# A nanobody against an OmpA-like domain

A glutamate extends its acidic side chain from a β-strand of the target, an OmpA-like domain-containing protein from Comamonadaceae. Neighbouring strands, loops and helices complete the site where a nanobody of 118 residues is modelled.

Target sequence: MIYFDYNSSEIKPEGVELIDAHARFLIANKTRQVSLEGHTDERGGREFNLALGQKRAEAVRTRMRLQGVTDIQMEAVSFGKEKPAAAGNDDAAHAQNRRAEINYAR

Starting nanobody: QVQLVESGGGLVQAGGSLRLSCAASGSISSINLMGWYRQAPGKERELVAAITIRFGFTYYADSVKGRFTISRDNAKNTVYLQMNSLKPEDTAVYYCAAQRRFSGREYWGQGTQVTVSS

Modelled complex:
């Protein structure tokens, strides 16, 4: 998973390393497909969080394209705050929910 | 502009099955995700199931896993929700939603009532 700071879609240095590893795998495995899913914590309105989640997913997609992955292997979607990874309202739960997931097909 | 039309709701006894359909029309090439939400009286709307349009990745709420199946027919621009082993707790208005690529903007149907009697 790629984690983000509050209200940010900027990819942290550790996230860049993880994305680049997945990109190398996808380049070597042209038949593999991924869903890039953006998520937020629960703070803020539904529409704002859907847009923020989409920006997070697109940031991962853009980094993978720069590494040579083509769009034939990727799709980017957002769940906003609708699919939390951690329940609750504390800082730890928020940090786990501010994420983009890289999910492989099949 | 995208329009969503739901059908297939109704009254069914516990243990029964229903199949919901959501037909999409309009500027549908911009849609990347479709799904079903539900809202019971006095409760918040919740995500039930979703499917990605290109690759068909599926997502389910824990409360429906193993009982509900979402599927798509891209030739008809239609998404289905097969609901099996229905429980009274599944009683709700079910809304189809579609999400626009890049922005995450949502389009909603008007809803279809599902009532499960014991």
């Amino acid at each position: 998973m790629i984690y983000f700071d509050y209200n940010s879609s900027e990819i942290k240095p550790e996230g860049v390393e993880l994305i680049d590893a997945h990109a190398r795998f996808l380049i070597a495995n042209k038949t593999r497909q991924v869903s890039l899913e953006g998520h937020t914590d629960e703070r803020g309105g539904r529409e704002f969080n859907l847009a923020l989640g989409q920006k997070r997913a697109e940031a991962v997609r853009t980094r993978m394209r720069l590494q040579g992955v083509t769009d034939i292997q990727m799709e980017a979607v957002s769940f906003g705050k609708e699919k939390p990874a951690a329940a609750g309202n504390d800082d730890a739960a928020h940090a786990q929910n501010r994420r983009a997931e890289i999910n492989y097909a099949r | 502009q995208v329009q969503l039309v739901e059908s297939g709701g109704g009254l069914v006894q516990a243990g029964g099955s229903l199949r919901l359909s959501c037909a999409a029309s309009g500027s549908i090439s911009s849609i990347n995700l479709m799904g079903w939400y539900r809202q019971a009286p006095g409760k918040e709307r919740e995500l039930v199931a979703a499917i990605t349009i290109r690759f068909g990745f599926t997502y389910y709420a824990d409360s429906v896993k193993g009982r509900f199946t979402i599927s798509r027919d891209n030739a008809k621009n239609t998404v289905y929700l097969q609901m099996n082993s229905l429980k009274p707790e599944d009683t709700a208005v079910y809304y189809c939603a579609a999400q626009r690529r890049f922005s995450g903007r949502e389009y909603w149907g008007q809803g279809t009532q599902v009532t499960v009697s014991s």

Every structure and every verdict on binding here comes from computation rather than experiment. Residues are numbered sequentially along each chain, without an antibody numbering scheme.

That glutamate is the target's E75. At the start, the binder's CDR2 lies against it and the adjacent strands, while CDR1 meets the target's A76 and V77. CDR3 reaches the helix carrying the target's R46, L50 and E58, and framework residues touch the target's R46 and F79. Each design mutates the parent, meaning the best binder so far.

## CDR2 and the target's strands

Does F55->L leave the binder's predicted affinity intact? It does more than that: predicted affinity increases. In CDR2, phenylalanine lies against the target's Q33, V34, Q73, M74 and E75. Leucine gives up V34 and Q73 but keeps the rest, including a backbone hydrogen bond to E75. A smaller hydrophobic side chain may settle more easily here. This design becomes the parent.

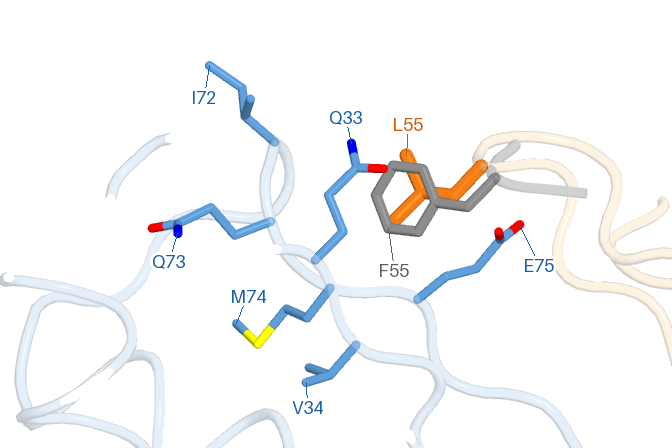
F55->L beside the target's Q33, V34, M74 and E75, with the old side chain gray, the new one orange and target residues blue. In every panel, a dashed line is a polar contact in that particular model; the discussion ignores those that don't recur across predictions.

Does F57->N reduce predicted binding to the target? Yes, sharply. This CDR2 ring covers the target's Q33, V34, S35, Y104 and A105. Asparagine hydrogen-bonds to S35 but touches only S35 and A105, and the binder's L55 loses the target's M74. In this parent, the new bond apparently cannot repay the lost packing, so the mutation is dropped.

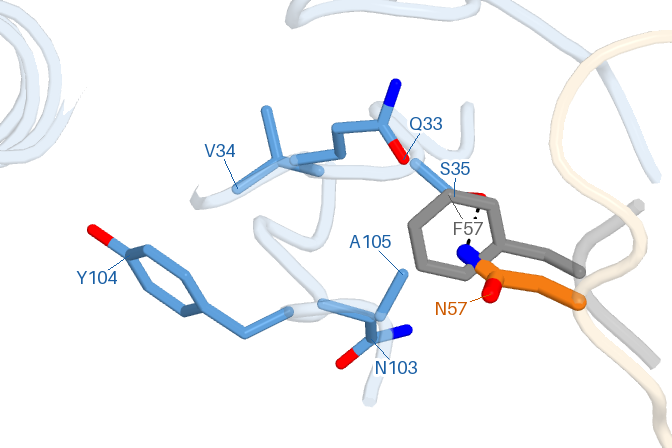
F57->N near the target's V34, S35, Y104 and A105.

Do T52->V, F57->N and G104->S together make a better binder? Yes, in the prediction they do. Valine in CDR2 trades threonine's hydrogen bond with the target's E75 for packing against it. The binder's N57 now bonds to the backbone of the target's Y104, and serine in CDR3 rests on the target's L50 and A51, which glycine only grazes. The binder's N32 also gains a hydrogen bond to E75. Asparagine's value at 57 thus seems to depend on its company, though neither companion can be credited alone. All three enter the parent.

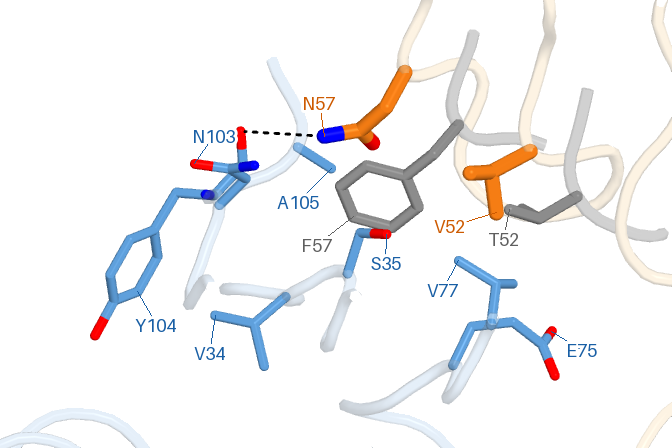
T52->V and F57->N among the target's S35, E75, V77 and Y104.

## CDR1, CDR3 and the helical flank

Is the N32->S variant predicted to improve on the parent? No, the two are roughly equal. In CDR1, asparagine hydrogen-bonds to the target's E75 and the backbone of A76. Serine only packs against E75, so those bonds appear dispensable when the replacement is small and polar. The parent keeps N32.

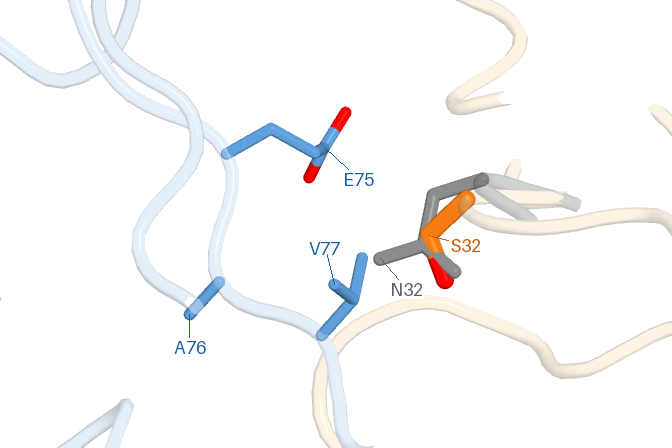
N32->S beside the target's E75, A76 and V77.

Does F102->Y preserve predicted affinity? Yes, it is about the same. This CDR3 ring lies on the target's helical E58 and R61. Tyrosine keeps only E58, and its hydroxyl gains no hydrogen bond, suggesting that either ring serves. F102 stays.

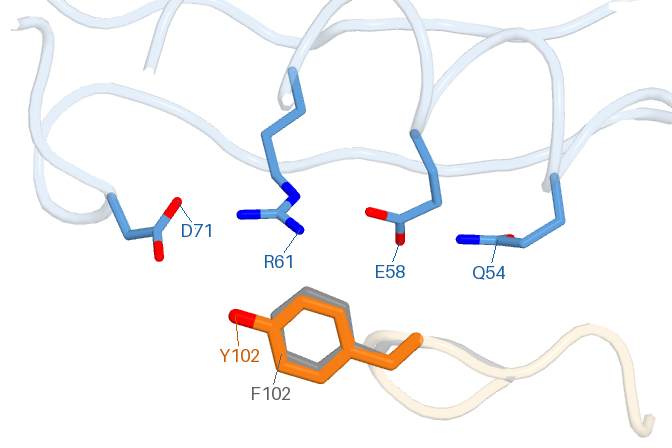
F102->Y near the target's Q54, E58 and R61.

Do L55->N, S103->Y and S104->T weaken predicted binding? Yes, greatly, and the variant has no reliable modelled pose. In the parent, L55 lies on the target's Q33, V34, S35 and E75, while in CDR3, S103 skims the target's Q54 and S104 meets its L50 and A51. Added polarity in CDR2 or added bulk in CDR3 could be responsible. None is kept.

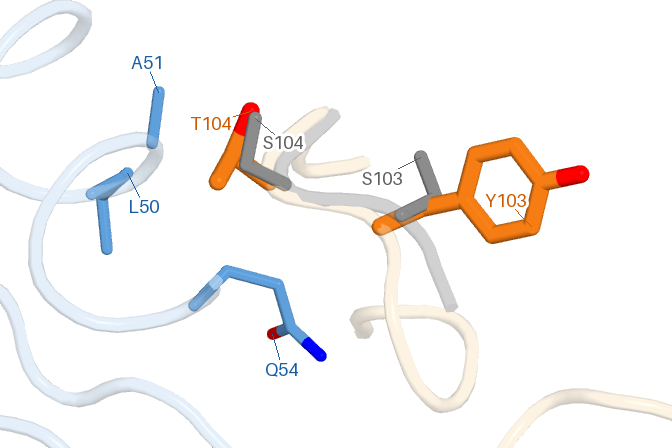
S103->Y and S104->T laid onto the parent's pose, near the target's L50, A51 and Q54.

## The F79 patch and the rim

Does A50->L make this nanobody a better binder? No, it is predicted to be much the same. Both residues at this CDR2 position touch the target's F79, but with leucine present, the binder's L33 and L47 lose that ring. The larger side chain seems merely to replace its neighbours' packing. A50 remains.

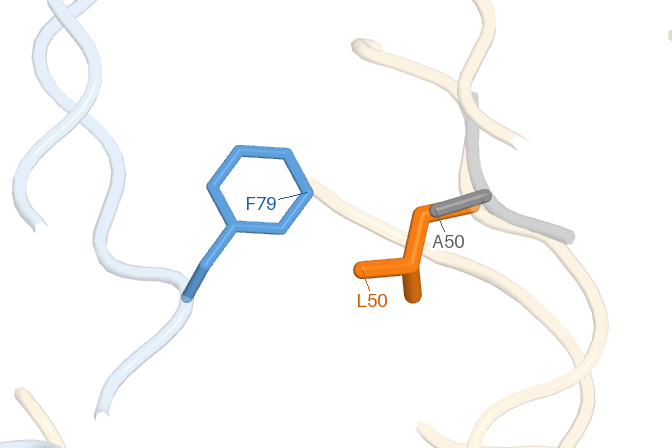
A50->L against the target's F79.

Is S103->Q expected to be an advance on the parent? No, it comes out about level. Serine and glutamine alike only brush the target's Q54, so this CDR3 position probably contributes little. The parent is unchanged.

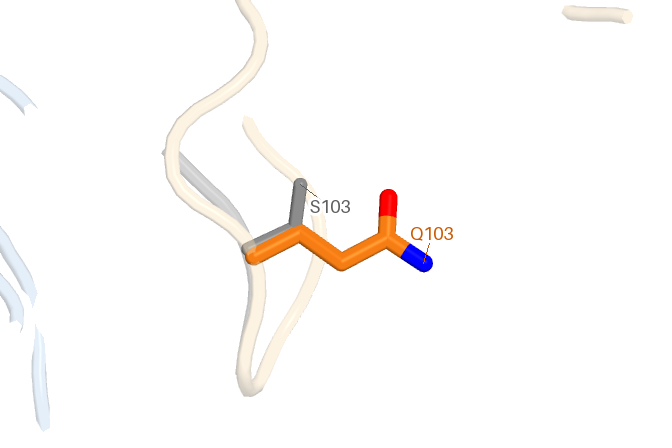
S103->Q, with no target residue near enough to be drawn.

Does predicted affinity survive Y59->N? Yes, and it actually rises. At the end of CDR2, tyrosine hydrogen-bonds to the target's E37 and packs against E37, F79 and K83. Asparagine retains the bond and the contacts with F79 and K83. Meanwhile the binder's L47 gains K83, and its V52 gains the target's V77. A shorter polar side chain may let these neighbours sit closer. N59 joins the parent.

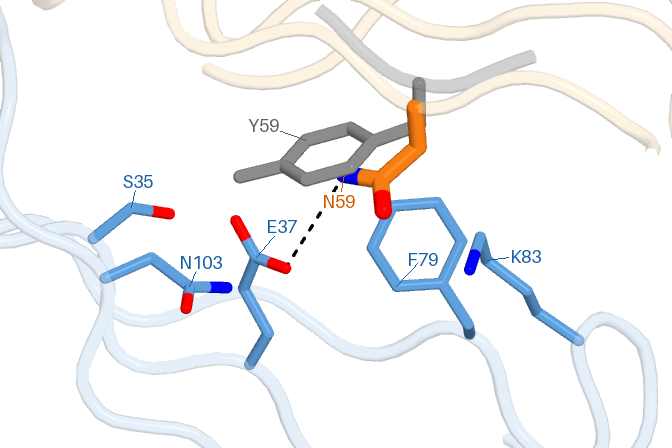
Y59->N among the target's E37, F79 and K83.

## The surface around E75

Do N32->Y, L55->F and N59->P reduce predicted binding? Yes, severely, with no dependable pose to inspect. The mutations place rings at two positions bordering the target's E75 and remove the amide that bonds to its E37. Proline also constrains the backbone. Any of these could matter, and the parent stands.

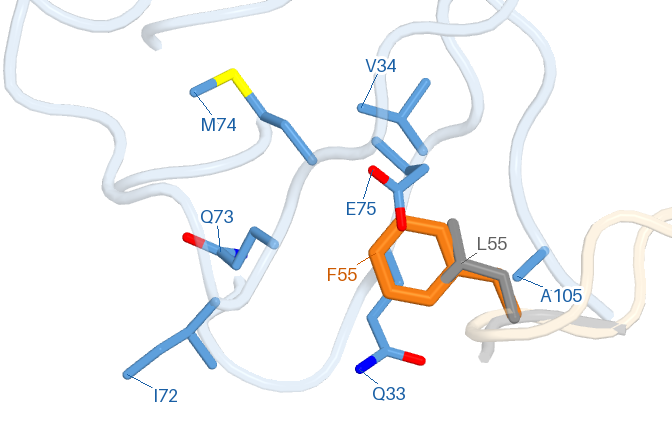
L55->F near the target's Q33, V34, M74 and E75.

Do A50->W, V52->I and F102->R yield a better binder? No, a far worse one is predicted. Tryptophan still touches the target's F79, but isoleucine holds only E75, losing V77. Arginine forms a salt bridge with the target's D71, yet brings its positive charge close to the target's R61. The binder's N57 exchanges its bonds to the backbone of the target's N103 and Y104 for one to S35. Crowding and repulsion are both plausible causes, and all three mutations are discarded.

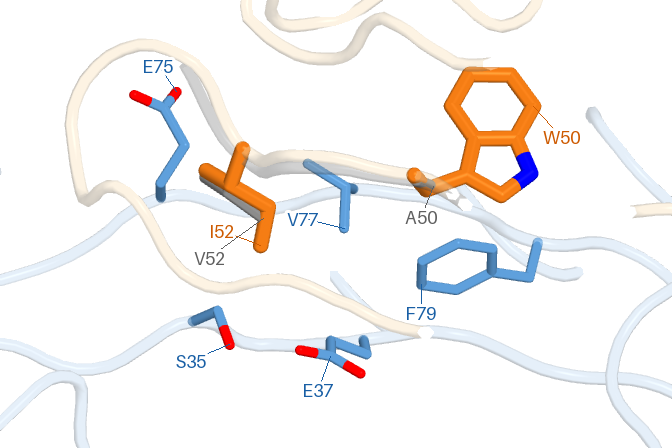
A50->W and V52->I near the target's E75, V77 and F79.

Is L55->N alone predicted to improve on the parent? No, it is a large step backward, and no trustworthy pose emerges. Asparagine is close to leucine in size but polar, which suggests that the patch formed by the target's Q33, V34, S35 and E75 needs a hydrophobic cover. This mutation could by itself account for the earlier triple that includes it. L55 stays.

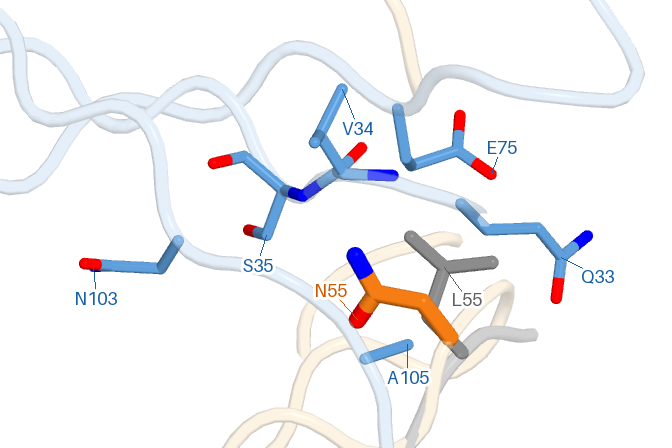
L55->N laid onto the parent's pose, beside the target's Q33, V34, S35 and E75.

Does N32->R leave predicted affinity intact? No, it falls steeply, and the model cannot place the binder with confidence. A positive charge might seem to suit the target's E75, but the binder's R54 and R101 already form salt bridges with it. A long arginine may simply lack room where asparagine meets the target's E75 and A76. It is not adopted.

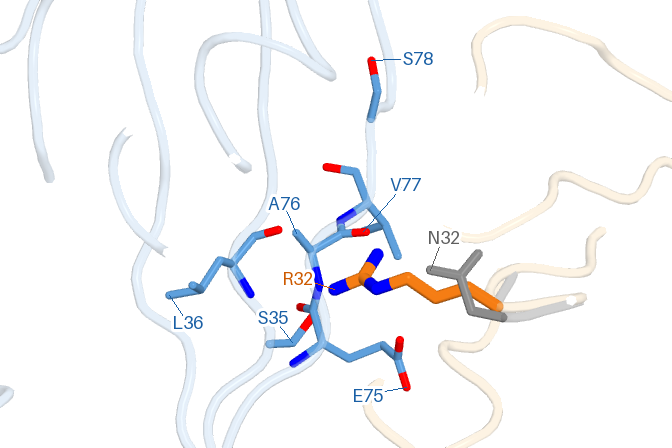
N32->R laid onto the parent's pose, near the target's E75, A76 and V77.

Do R54->N, L55->Y and F102->W lower predicted binding? Yes, by a wide margin, again without a reliable pose. In the parent, CDR2's R54 bonds to the backbone of the target's D71, I72 and M74 and pairs with E75. Asparagine lacks that reach and charge. However, the other mutations add bulk beside the target's Q33 and R61, so the loss cannot be assigned to position 54 alone. The parent is retained.

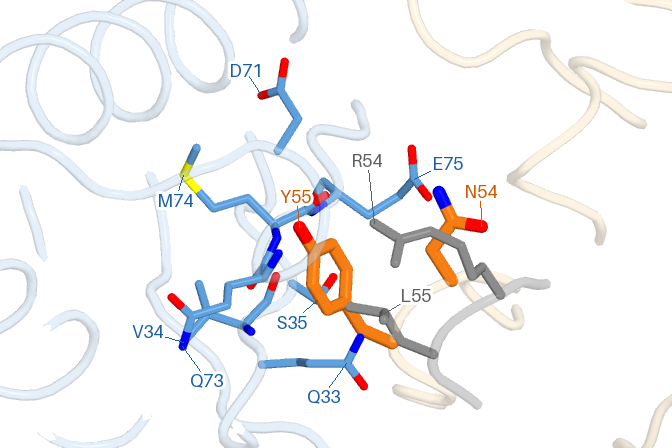
R54->N and L55->Y laid onto the parent's pose, near the target's Q33, D71, M74 and E75.

Does V52->L make this a better binder? No, the prediction is much worse. Leucine keeps valine's contacts with the target's E75 and V77 and extends to S35. The binder's N57 stops packing on S35, hydrogen-bonds to it instead, and loses the backbone of the target's N103 and Y104. The extra bulk appears to displace this neighbour, so V52 stays.

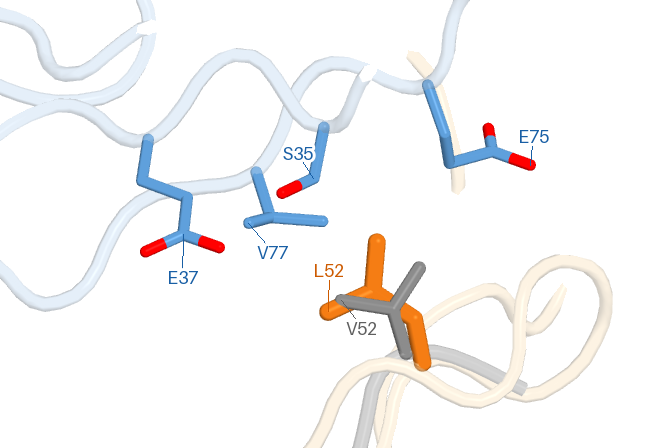
V52->L among the target's S35, E75 and V77.

Is the L55->F variant predicted to outdo the present parent? No, it is a step backward. The ring gives up the target's S35 and adds Q73, M74 and A105. However, the binder's N32 loses its hydrogen bond to the target's E75, and R54 loses the backbone of the target's I72. Wider coverage seems to come at the neighbours' expense, and leucine is kept.

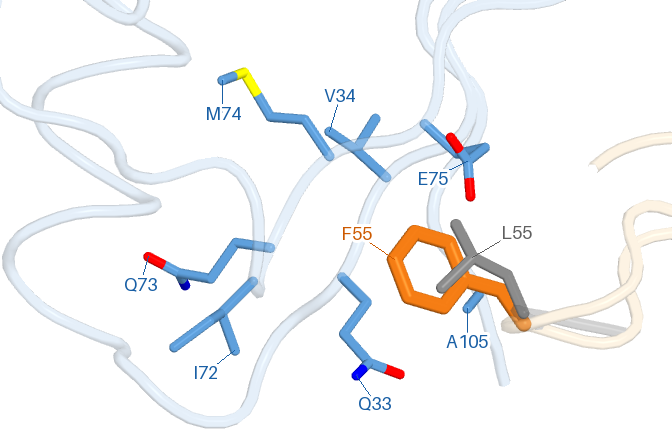
L55->F beside the target's Q33, Q73, M74, E75 and A105.

## CDR1 and CDR2 across V77

Does predicted affinity hold with L33->M, V52->L and N57->L? No, it drops heavily. Methionine in CDR1 preserves packing on the target's V77 and F79. L52 shifts from the target's E75 toward S35, and L57, whose side chain cannot hydrogen-bond, keeps only the target's A105. The binder's N59 also loses its bond to the target's E37. Since V52->L is very costly alone, the effects of the other two remain uncertain. None is carried forward.

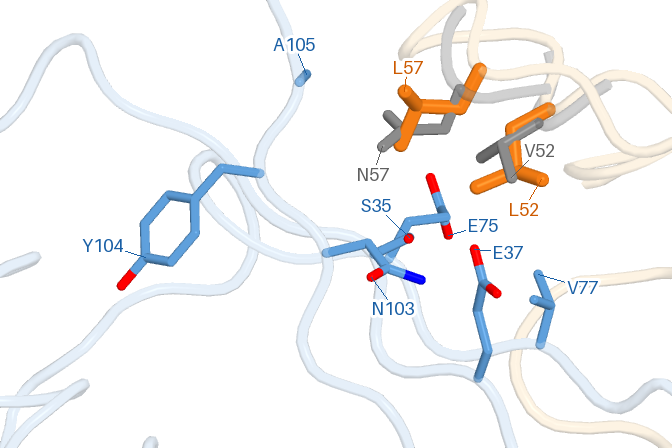
V52->L and N57->L near the target's S35, V77, Y104 and A105.

Do N32->F, V52->I and S104->G reduce predicted binding? Yes, substantially. Phenylalanine lies on the target's E75 and V77 without asparagine's hydrogen bonds, and glycine lets go of the target's L50 and A51. Isoleucine keeps valine's contacts, but the binder's N57 again swaps the target's Y104 backbone for a bond to S35. That recurring shift hints at crowding from position 52, although the mutations are not separated here. The parent stays.

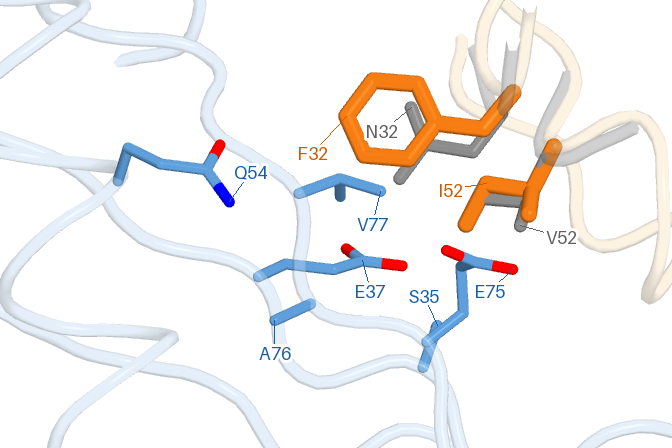
N32->F and V52->I near the target's S35, E75, A76 and V77.

Does N32->L give a better binder? No, a worse one is predicted. Leucine packs against the target's E75 and V77 but forms neither of asparagine's hydrogen bonds. The binder's L33 loses V77, R101 loses packing on E75, and F102 loses the target's R61. Because serine is tolerated without those bonds, hydrophobic bulk is the likelier problem. N32 is retained.

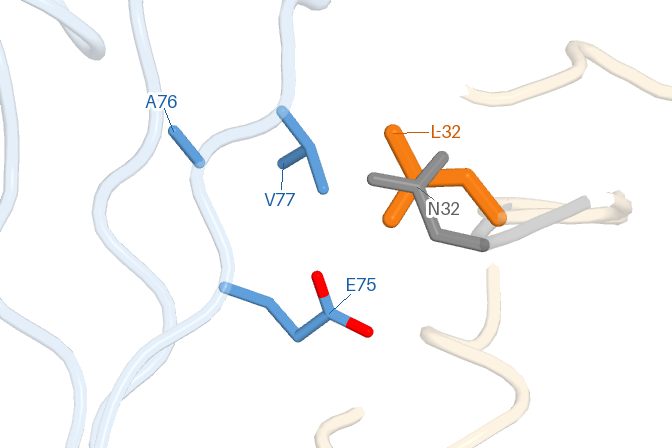
N32->L beside the target's E75, A76 and V77.

## The whole interface

The best design carries T52->V, F55->L, F57->N, Y59->N and G104->S. It is predicted to bind far better than the starting nanobody, and its interface is modelled with confidence.

Final sequence: QVQLVESGGGLVQAGGSLRLSCAASGSISSINLMGWYRQAPGKERELVAAIVIRLGNTNYADSVKGRFTISRDNAKNTVYLQMNSLKPEDTAVYYCAAQRRFSSREYWGQGTQVTVSS

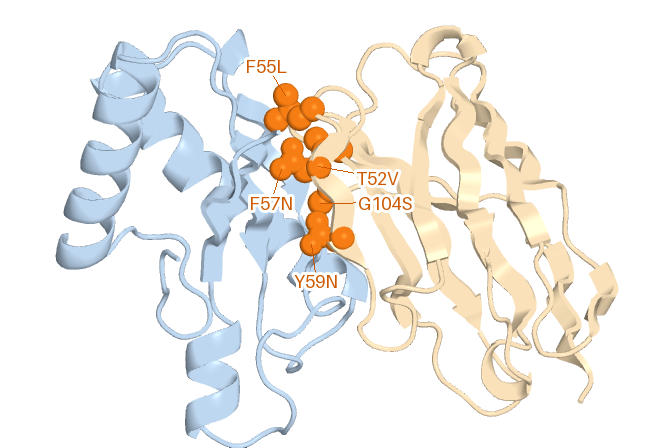
The final complex, with the target pale blue, the binder pale orange and side chains that differ from the start as orange spheres.

The predictions favor a close fit around the target's E75, built from modest side chains. Binder position 55 does best with leucine, hydrophobic but smaller than a ring. Position 52 suits valine, and position 32 suits a small polar residue, asparagine or serine. Asparagine at 59 is enough to bond to the target's E37. Asparagine at 57 reaches the backbone of the target's N103 and Y104, but is favored only alongside V52 and S104, the latter resting on the target's helix.

The binder's R54 and R101 pair with the target's E75, and E106 pairs with its R46, while the binder's L33, L47 and A50 cover the target's F79. These contacts belong to the favored model, though their individual worth is not established. There is some latitude for leucine at binder position 50, tyrosine at 102 and glutamine at 103, with no predicted gain.

The predictions argue against side chains larger than valine at binder position 52, arginine or hydrophobic bulk at 32, and asparagine or phenylalanine at 55. On this surface, they favor side chains that leave their neighbours room to pack and hydrogen-bond.